# Swapping residues in a nanobody against a GNAT family acetyltransferase

Target, a GNAT family acetyltransferase from unclassified Lachnospiraceae: MIDVKDVLSLEFYKKSPFHGSYNGIRYRIEKDGDDEKVKLKCTIWPEPYSFEATDDSLKEYYQAEFSNEGLEDIVSYINNKVVHK

Starting nanobody: QVQLVESGGGSVQPGESLRLSCQASGRIFADLDLAWYRQAPGKQRELVARISTEGFLLYGDSAWGRFTISRDNTRNTVYLQMTSLNVEDTAVYYCNGNRDSDGYDDEDAEYWGRGTQVTVSS

A model of the two together, with the target as the first chain:
């Protein structure tokens, strides 16, 4: 299982997206939306292809608040998918 | 306490590969989240790749698809395998270790190496 400390702090996501892979699941975490309505967005998809090469029908999206609580929600989301894969 | 020593830097041509190593002293290596950062001239230091104690991976956008971080806890070593290098990858690469398992009283346990130079030029 991953922990909230395993996903970077909010300051990293203000600057750029980050990509990862864990137990057959790939994910991208990024900020999403306008400055005053910015959110966190997590996209997950199965190995082996990149985000761009993966059929959109295989991608799942999850949006959370741009906050530490939102990061915890993303962690729970990823953990749920890893467990049920 | 913990000392991190990078190696494997050097000069290569575009398209080539290079493997960086970072060896940690001390017994707490297995408790560290490990990372590679880089800083190009005139730019801010940026995260390249991170690997948690559980094996959870994160990569910066520029490294994704080209670089691989890995760790060997029996050798107290973290690696960065870099492929398809280009001139924009020229930087000093720094090893980073962070110990923050469960928010204990030692939240300031962050360690940095002195860096190793990677130069990509044609």
């Amino acid at each position: 299982m991953i922990d909230v400390k395993d996903v970077l702090s909010l300051e990293f996501y203000k600057k750029s997206p980050f990509h990862g892979s864990y137990n057959g699941i790939r994910y991208r975490i990024e900020k999403d939306g306008d400055d005053e309505k910015v959110k966190l967005k997590c996209t997950i998809w199965p190995e082996p292809y990149s985000f761009e090469a993966t059929d959109d029908s295989l991608k799942e999206y999850y949006q959370a608040e741009f906050s530490n609580e939102g990061l915890e929600d993303i962690v729970s989301y990823i953990n749920n998918k890893v467990v049920h894969k | 306490q913990v000392q991190l020593v990078e190696s494997g830097g050097g000069s290569v041509q575009p398209g080539e590969s290079l493997r960086l190593s970072c060896q940690a002293s001390g017994r707490i290596f297995a408790d560290l989240d490990l990372a590679w950062y880089r800083q190009a001239p005139g730019k801010q230091r940026e995260l390249v790749a991170r690997i948690s104690t559980e094996g959870f991976l994160l990569y910066g956008d520029s490294a994704w698809g080209r670089f691989t971080i890995s760790r060997d806890n029996t050798r107290n070593t973290v690696y960065l395998q870099m492929t398809s290098l280009n001139v924009e990858d020229t930087a000093v690469y720094y090893c980073n270790g962070n110990r923050d398992s469960d928010g204990y009283d030692d939240e300031d346990a962050e360690y940095w190496g002195r860096g190793t130079q990677v130069t990509v030029s044609s």

Numbering runs sequentially along each chain, without an antibody scheme. The site lies near the target's N-terminus. Binder Leu47, Phe56 and Leu58 cover a hydrophobic patch that includes target Val7, Leu8, Phe12, Phe18 and Tyr27, flanked by the target's Lys5 and Asp6 and the strand carrying His19.

All structures and outcomes here come from comparing computer predictions, not from measurements.

## G55N/L58E/D100E

Binder Leu58, in CDR2, rests on target Val7, Leu8 and Tyr27, while Gly55 grazes target Tyr22 and Asp100 target Lys5. What does swapping all three do?

Result: This mutant is expected to be a weaker binder than the start and has no reliable pose. Glutamate probably pays for bringing charge into a hydrophobic patch.

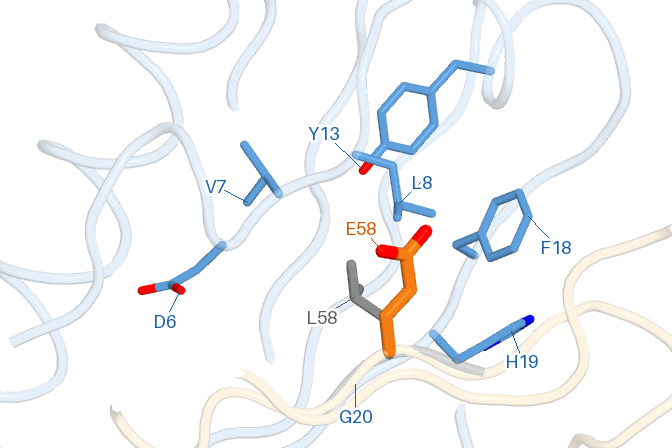
L58E overlaid on the earlier pose, with the old side chain gray, the new orange, and target residues including Val7 and Leu8 blue. Only one of the repeated predictions is pictured each time, with dashes for its possible hydrogen bonds; a bond that most other predictions lack is treated as absent in the text.

## L58Q/D100Y

What if neutral glutamine takes Leu58's place on the patch, and tyrosine replaces CDR3's Asp100 beside target Lys5?

Result: A weaker binder is expected, and its placement is uncertain. Even uncharged polarity may suit position 58 poorly, though the tyrosine could contribute.

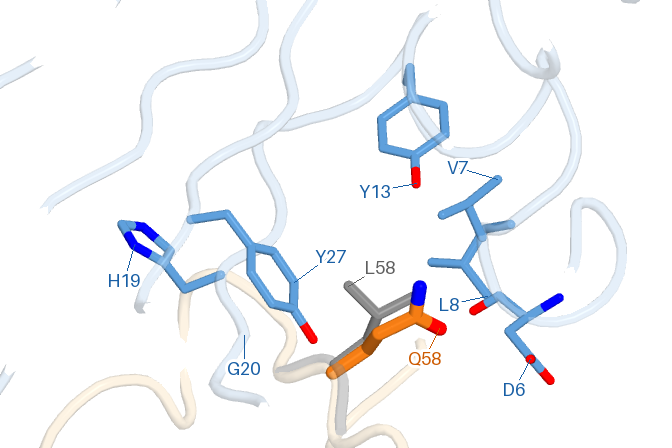
L58Q overlaid near target Val7, Leu8 and Tyr27.

## R50K/Y59A

In CDR2, Arg50 hydrogen-bonds to the backbone of target Lys5 and Asp6, and Tyr59 pairs backbones with target His19. How do lysine and alanine compare?

Result: Predicted binding is essentially unchanged, so the start remains the running best. The pose is unresolved, but lysine keeps the charge, and a backbone bond should need no aromatic ring.

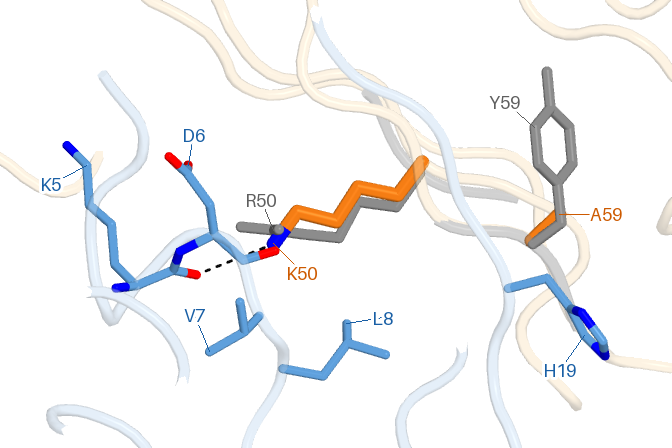
R50K/Y59A with target Lys5, Asp6 and His19.

## E54L/L58I/Y59F

Binder Glu54 skims target Met1 and Tyr22. What happens when it becomes leucine, Leu58 on the patch becomes isoleucine, and Tyr59, beside target His19, loses its hydroxyl?

Result: The mutant is expected to bind more weakly. No dependable contacts show which swap matters.

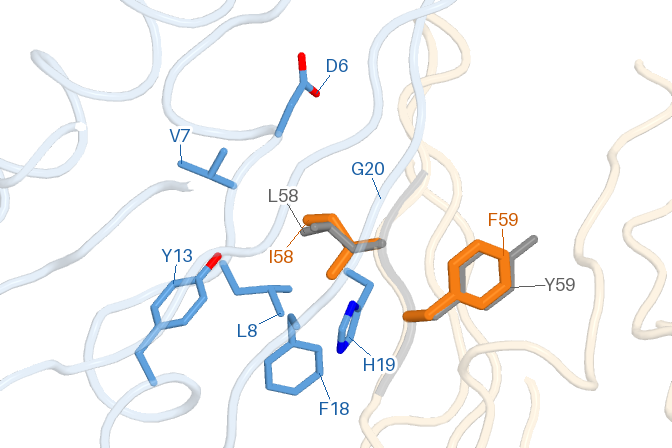
L58I/Y59F overlaid near target Leu8 and His19.

## T53R/L58I

Suppose isoleucine again replaces Leu58, while arginine replaces CDR2's Thr53, which brushes target Lys5. What follows?

Result: The prediction is a weaker binder with no settled pose. Isoleucine's branching near the backbone may fit poorly, or arginine may repel target Lys5.

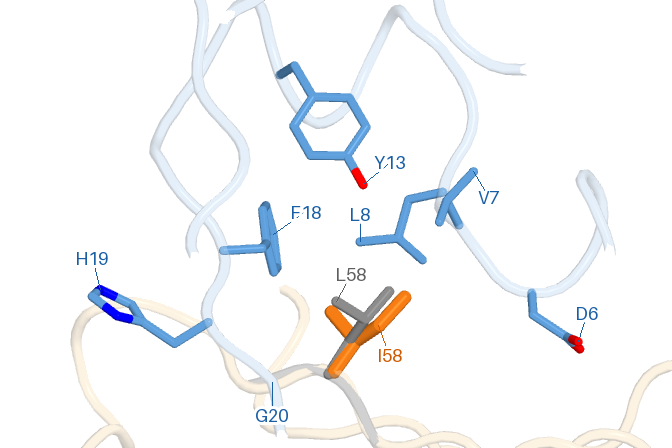
L58I overlaid near target Val7, Leu8 and Phe18.

## S52H/Y59I

Binder Ser52 lightly touches target Asp6, and Tyr59 bonds to target His19. How do histidine and isoleucine fare there?

Result: Together they are expected to weaken binding. The geometry is uncertain, but histidine might be too bulky for serine's place.

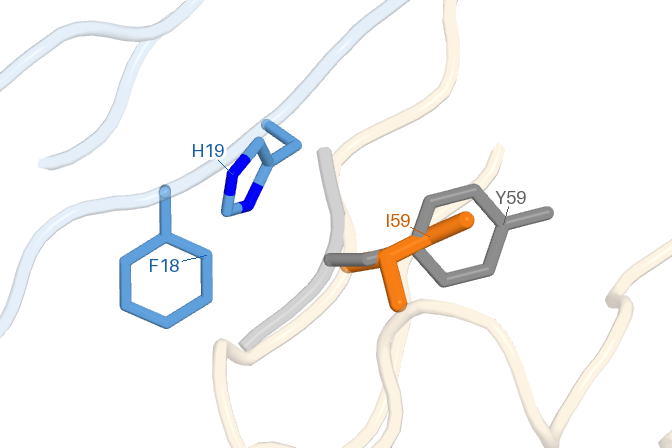
Y59I with target Phe18 and His19.

## R50N/L58R/Y59F

Binder Arg50 holds the backbone of target Lys5 and Asp6, Leu58 covers the patch, and Tyr59 pairs with target His19. What if they become asparagine, arginine and phenylalanine?

Result: A weaker binder is predicted, without a trustworthy pose. Asparagine may lack arginine's reach, and charge at 58 probably mismatches the patch.

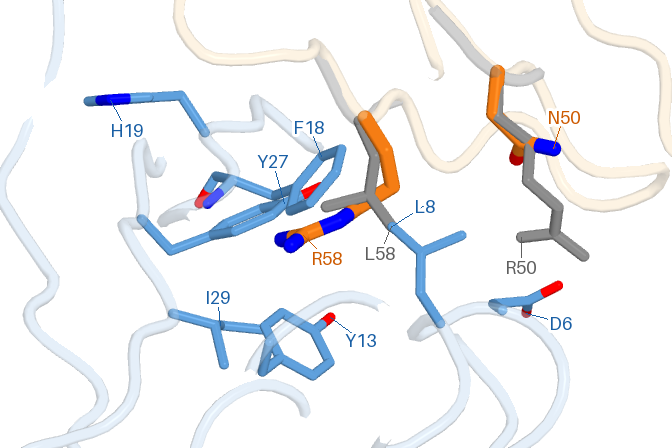
L58R/R50N overlaid near target Asp6, Leu8 and Tyr27.

## S52E/S101D

Binder Ser52 just reaches target Asp6, while Ser101 in CDR3 has no lasting contact. What comes of making both acidic?

Result: Expected binding weakens, and no clear pose emerges. Repulsion between binder Glu52 and target Asp6 is a plausible cause.

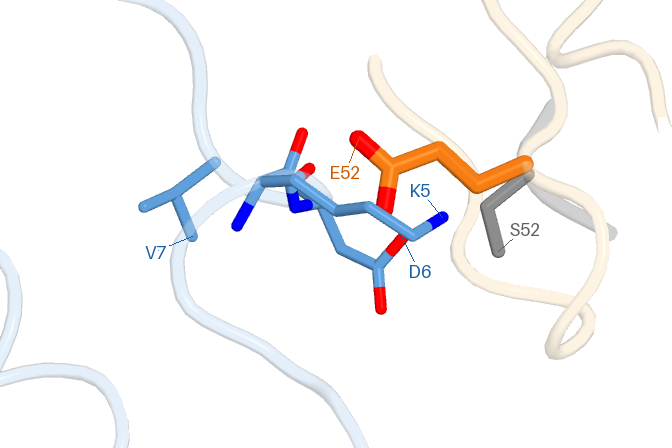
S52E overlaid near target Lys5, Asp6 and Val7.

## L58M/Y59N

How does methionine compare with Leu58 on target Val7, Leu8 and Tyr27, when asparagine also replaces Tyr59 opposite target His19?

Result: This pair is expected to make a weaker binder, leaving the start as the running best. Without a firm pose, the cause stays open.

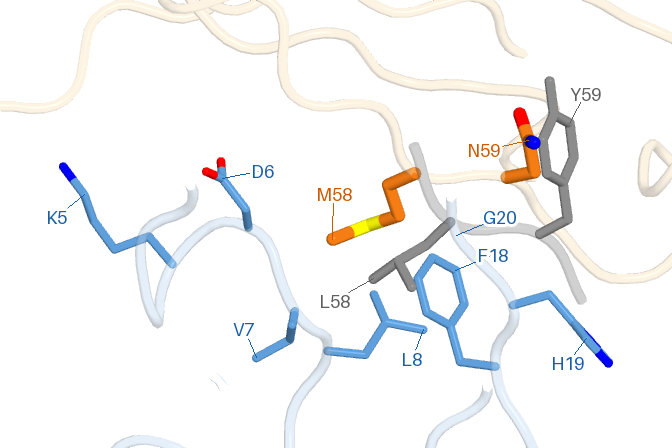
L58M/Y59N with target Val7, Leu8 and His19.

## E54N/L58M/D100S

What if that methionine comes with neutral replacements for binder Glu54, near target Met1 and Tyr22, and binder Asp100, near target Lys5?

Result: The mutant is expected to be a stronger binder and becomes the running best. Asn54 hydrogen-bonds to target Asp6, Met58 lies against target Leu8, Tyr13 and Tyr27, and Ser100 only grazes target Lys5. Trading an acid for a hydrogen-bond donor near Asp6 plausibly helps, though no swap is isolated.

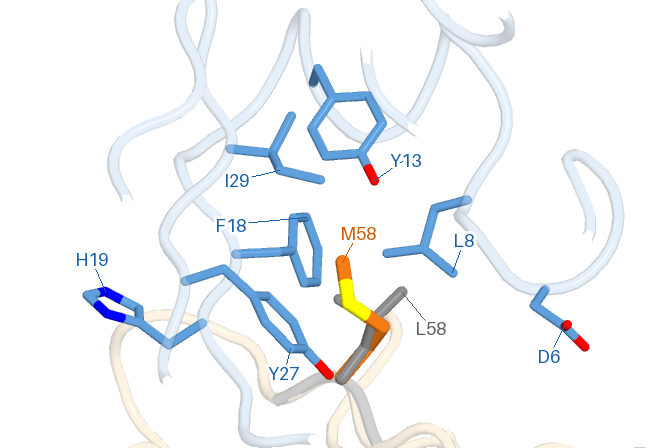
L58M with target Leu8, Tyr13 and Tyr27.

## N54L/M58S

Binder Asn54 now bonds to target Asp6, and Met58 covers the patch. What do leucine and serine do in their places?

Result: A much weaker binder is expected, with no convincing pose. Leucine's side chain cannot hydrogen-bond and serine is small and polar, so both interactions are probably lost.

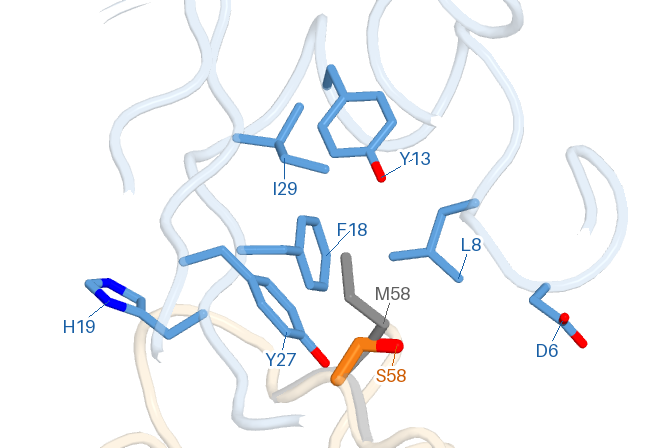
M58S overlaid near target Leu8, Tyr13 and Tyr27.

## D33N/E110D

In the running best, neither Asp33 in CDR1 nor Glu110 in CDR3 steadily touches the target. What if the first is neutralized and the second shortened?

Result: This is expected to be a far stronger binder, and both swaps carry forward. Neither new residue makes steady contact. Elsewhere, binder Asn54 settles against target Asp6, Met58 reaches target His19, and Asp105 hydrogen-bonds to target Ser9. Binder Arg50 stops packing against target Asp6, and Phe56 and Leu57 release target Tyr27.

The effect seems indirect. Binder Asp33 originally sat near target Asp6 while forming a salt bridge with Lys5, so reduced repulsion is possible, but the contacts do not establish it.

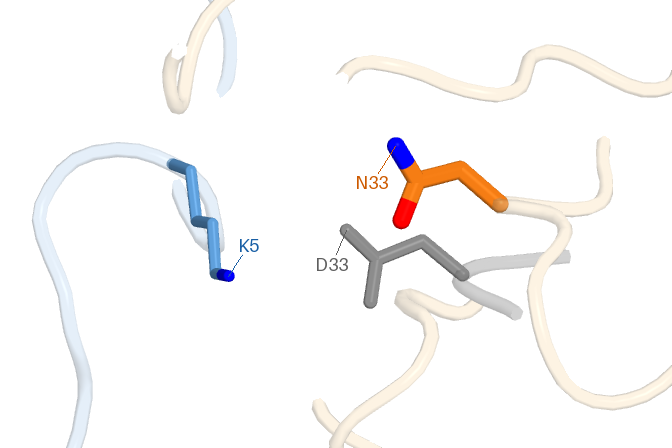
D33N with target Lys5.

## F56L/Y59N

Binder Phe56 presses against target Met1, Ile2, Asp6 and Tyr22, and Tyr59 still pairs with target His19. How do leucine and asparagine perform?

Result: Predicted binding falls sharply, and the pose becomes unreliable. Leucine may cover less surface than the ring, although Y59N also appeared in an earlier weakened mutant.

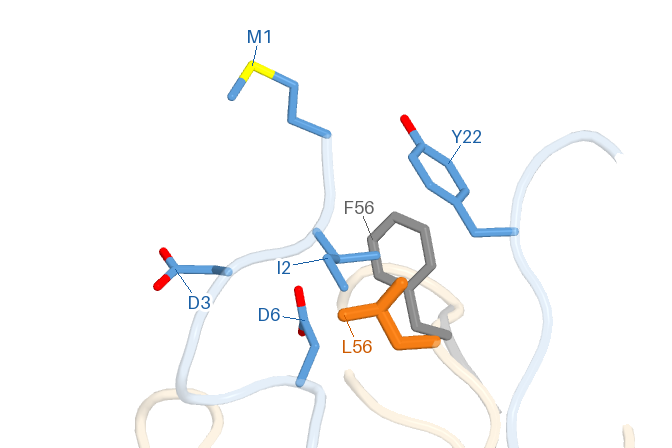
F56L overlaid near target Ile2, Asp6 and Tyr22.

## Y59I/Y104F

Tyr104 in CDR3 skims target Ser9 and Asn68. What if it loses its hydroxyl while Tyr59, opposite target His19, becomes isoleucine?

Result: A stronger binder is expected, making this the running best. Phe104 nestles against target Val4, Ser9, Asn68 and Leu71, perhaps because a ring without a hydroxyl is easier to bury. Ile59 keeps the backbone bond, binder Asp61 gains one with target Pro17, and Met58 gains contact with target Tyr13. Binder Asp105 loses its bond to Ser9. Either swap could contribute.

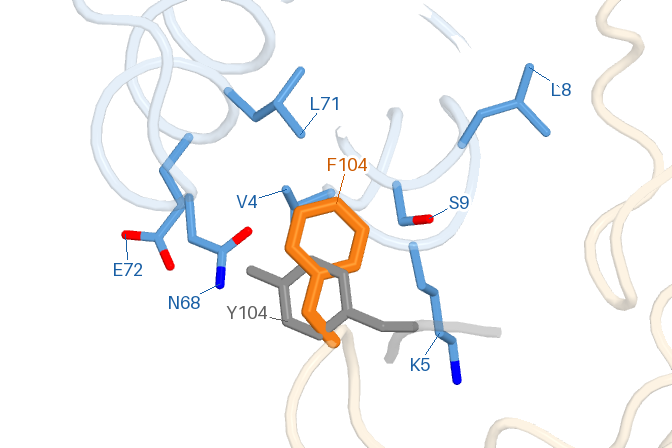
Y104F with target Val4, Ser9, Asn68 and Leu71.

## I59Y/S101G

What happens if binder Ile59, paired with target His19, reverts to tyrosine, while Ser101, which lacks steady contact, becomes glycine?

Result: The mutant is expected to be a weaker binder and is set aside. The His19 bond survives, but binder Asp61 loses its backbone bond to target Pro17. Isoleucine may position this stretch better in this design, or glycine may loosen CDR3.

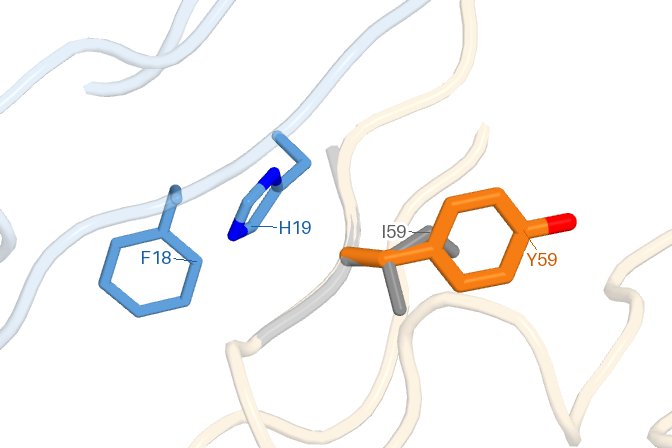
I59Y with target Phe18 and His19.

## M58R/S100N/D102Y

Binder Met58 touches target Val7, Leu8, Tyr13, Phe18, His19 and Tyr27. In CDR3, Ser100 has no stable partner and Asp102 brushes target Lys5. What does replacing all three do?

Result: A far weaker binder is predicted, with no well-defined pose. Forcing arginine's charge into the patch is the likeliest cause, though the CDR3 swaps are not excluded.

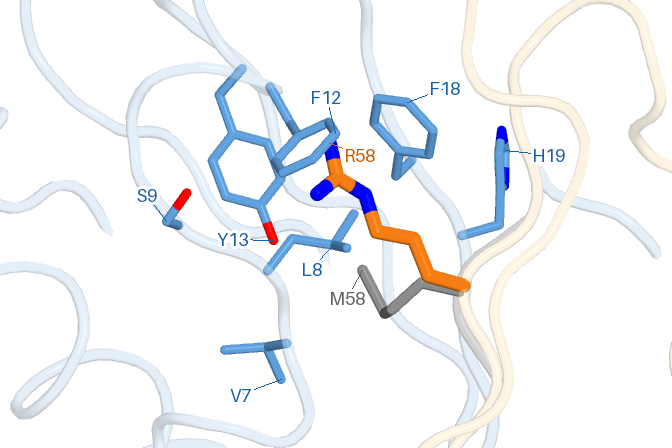
M58R overlaid near target Leu8, Tyr13 and Phe18.

## The overall best

The best design carries D33N/E54N/L58M/Y59I/D100S/Y104F/E110D. It is expected to be a far stronger binder than the start, with moderate confidence in its modelled interface.

Final sequence: QVQLVESGGGSVQPGESLRLSCQASGRIFADLNLAWYRQAPGKQRELVARISTNGFLMIGDSAWGRFTISRDNTRNTVYLQMTSLNVEDTAVYYCNGNRSSDGFDDEDADYWGRGTQVTVSS

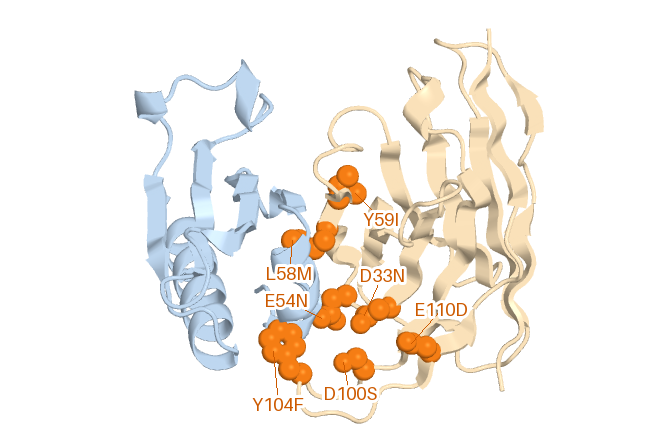
The final complex, with the target pale blue, the binder pale orange, and side chains that differ from the start as orange spheres.

## What does this target want from a binder?

The predictions favor a hydrophobic center: binder Met58 on the patch around target Leu8, framework Leu47 and Tyr37 on target Phe12, Phe56 against target Ile2 and Tyr22, and Phe104 against target Val4 and Leu71.

Around target Asp6, they favor hydrogen-bond donors: binder Arg50 for its backbone, along with compact, neutral Ser52 and Asn54. Along the target's His19 strand, binder Ile59 supplies a backbone bond and Trp64 adds packing, while Asp61 bonds to target Pro17 and His19 and forms a salt bridge with target Arg28. D33N/E110D is favored as a pair despite making no steady contact.

The predictions disfavor charged, polar or isoleucine side chains at binder position 58, bulk or acid at 52, leucine at 54 or 56, and asparagine at 59. Every mutant combines swaps, so each of these preferences is an inference.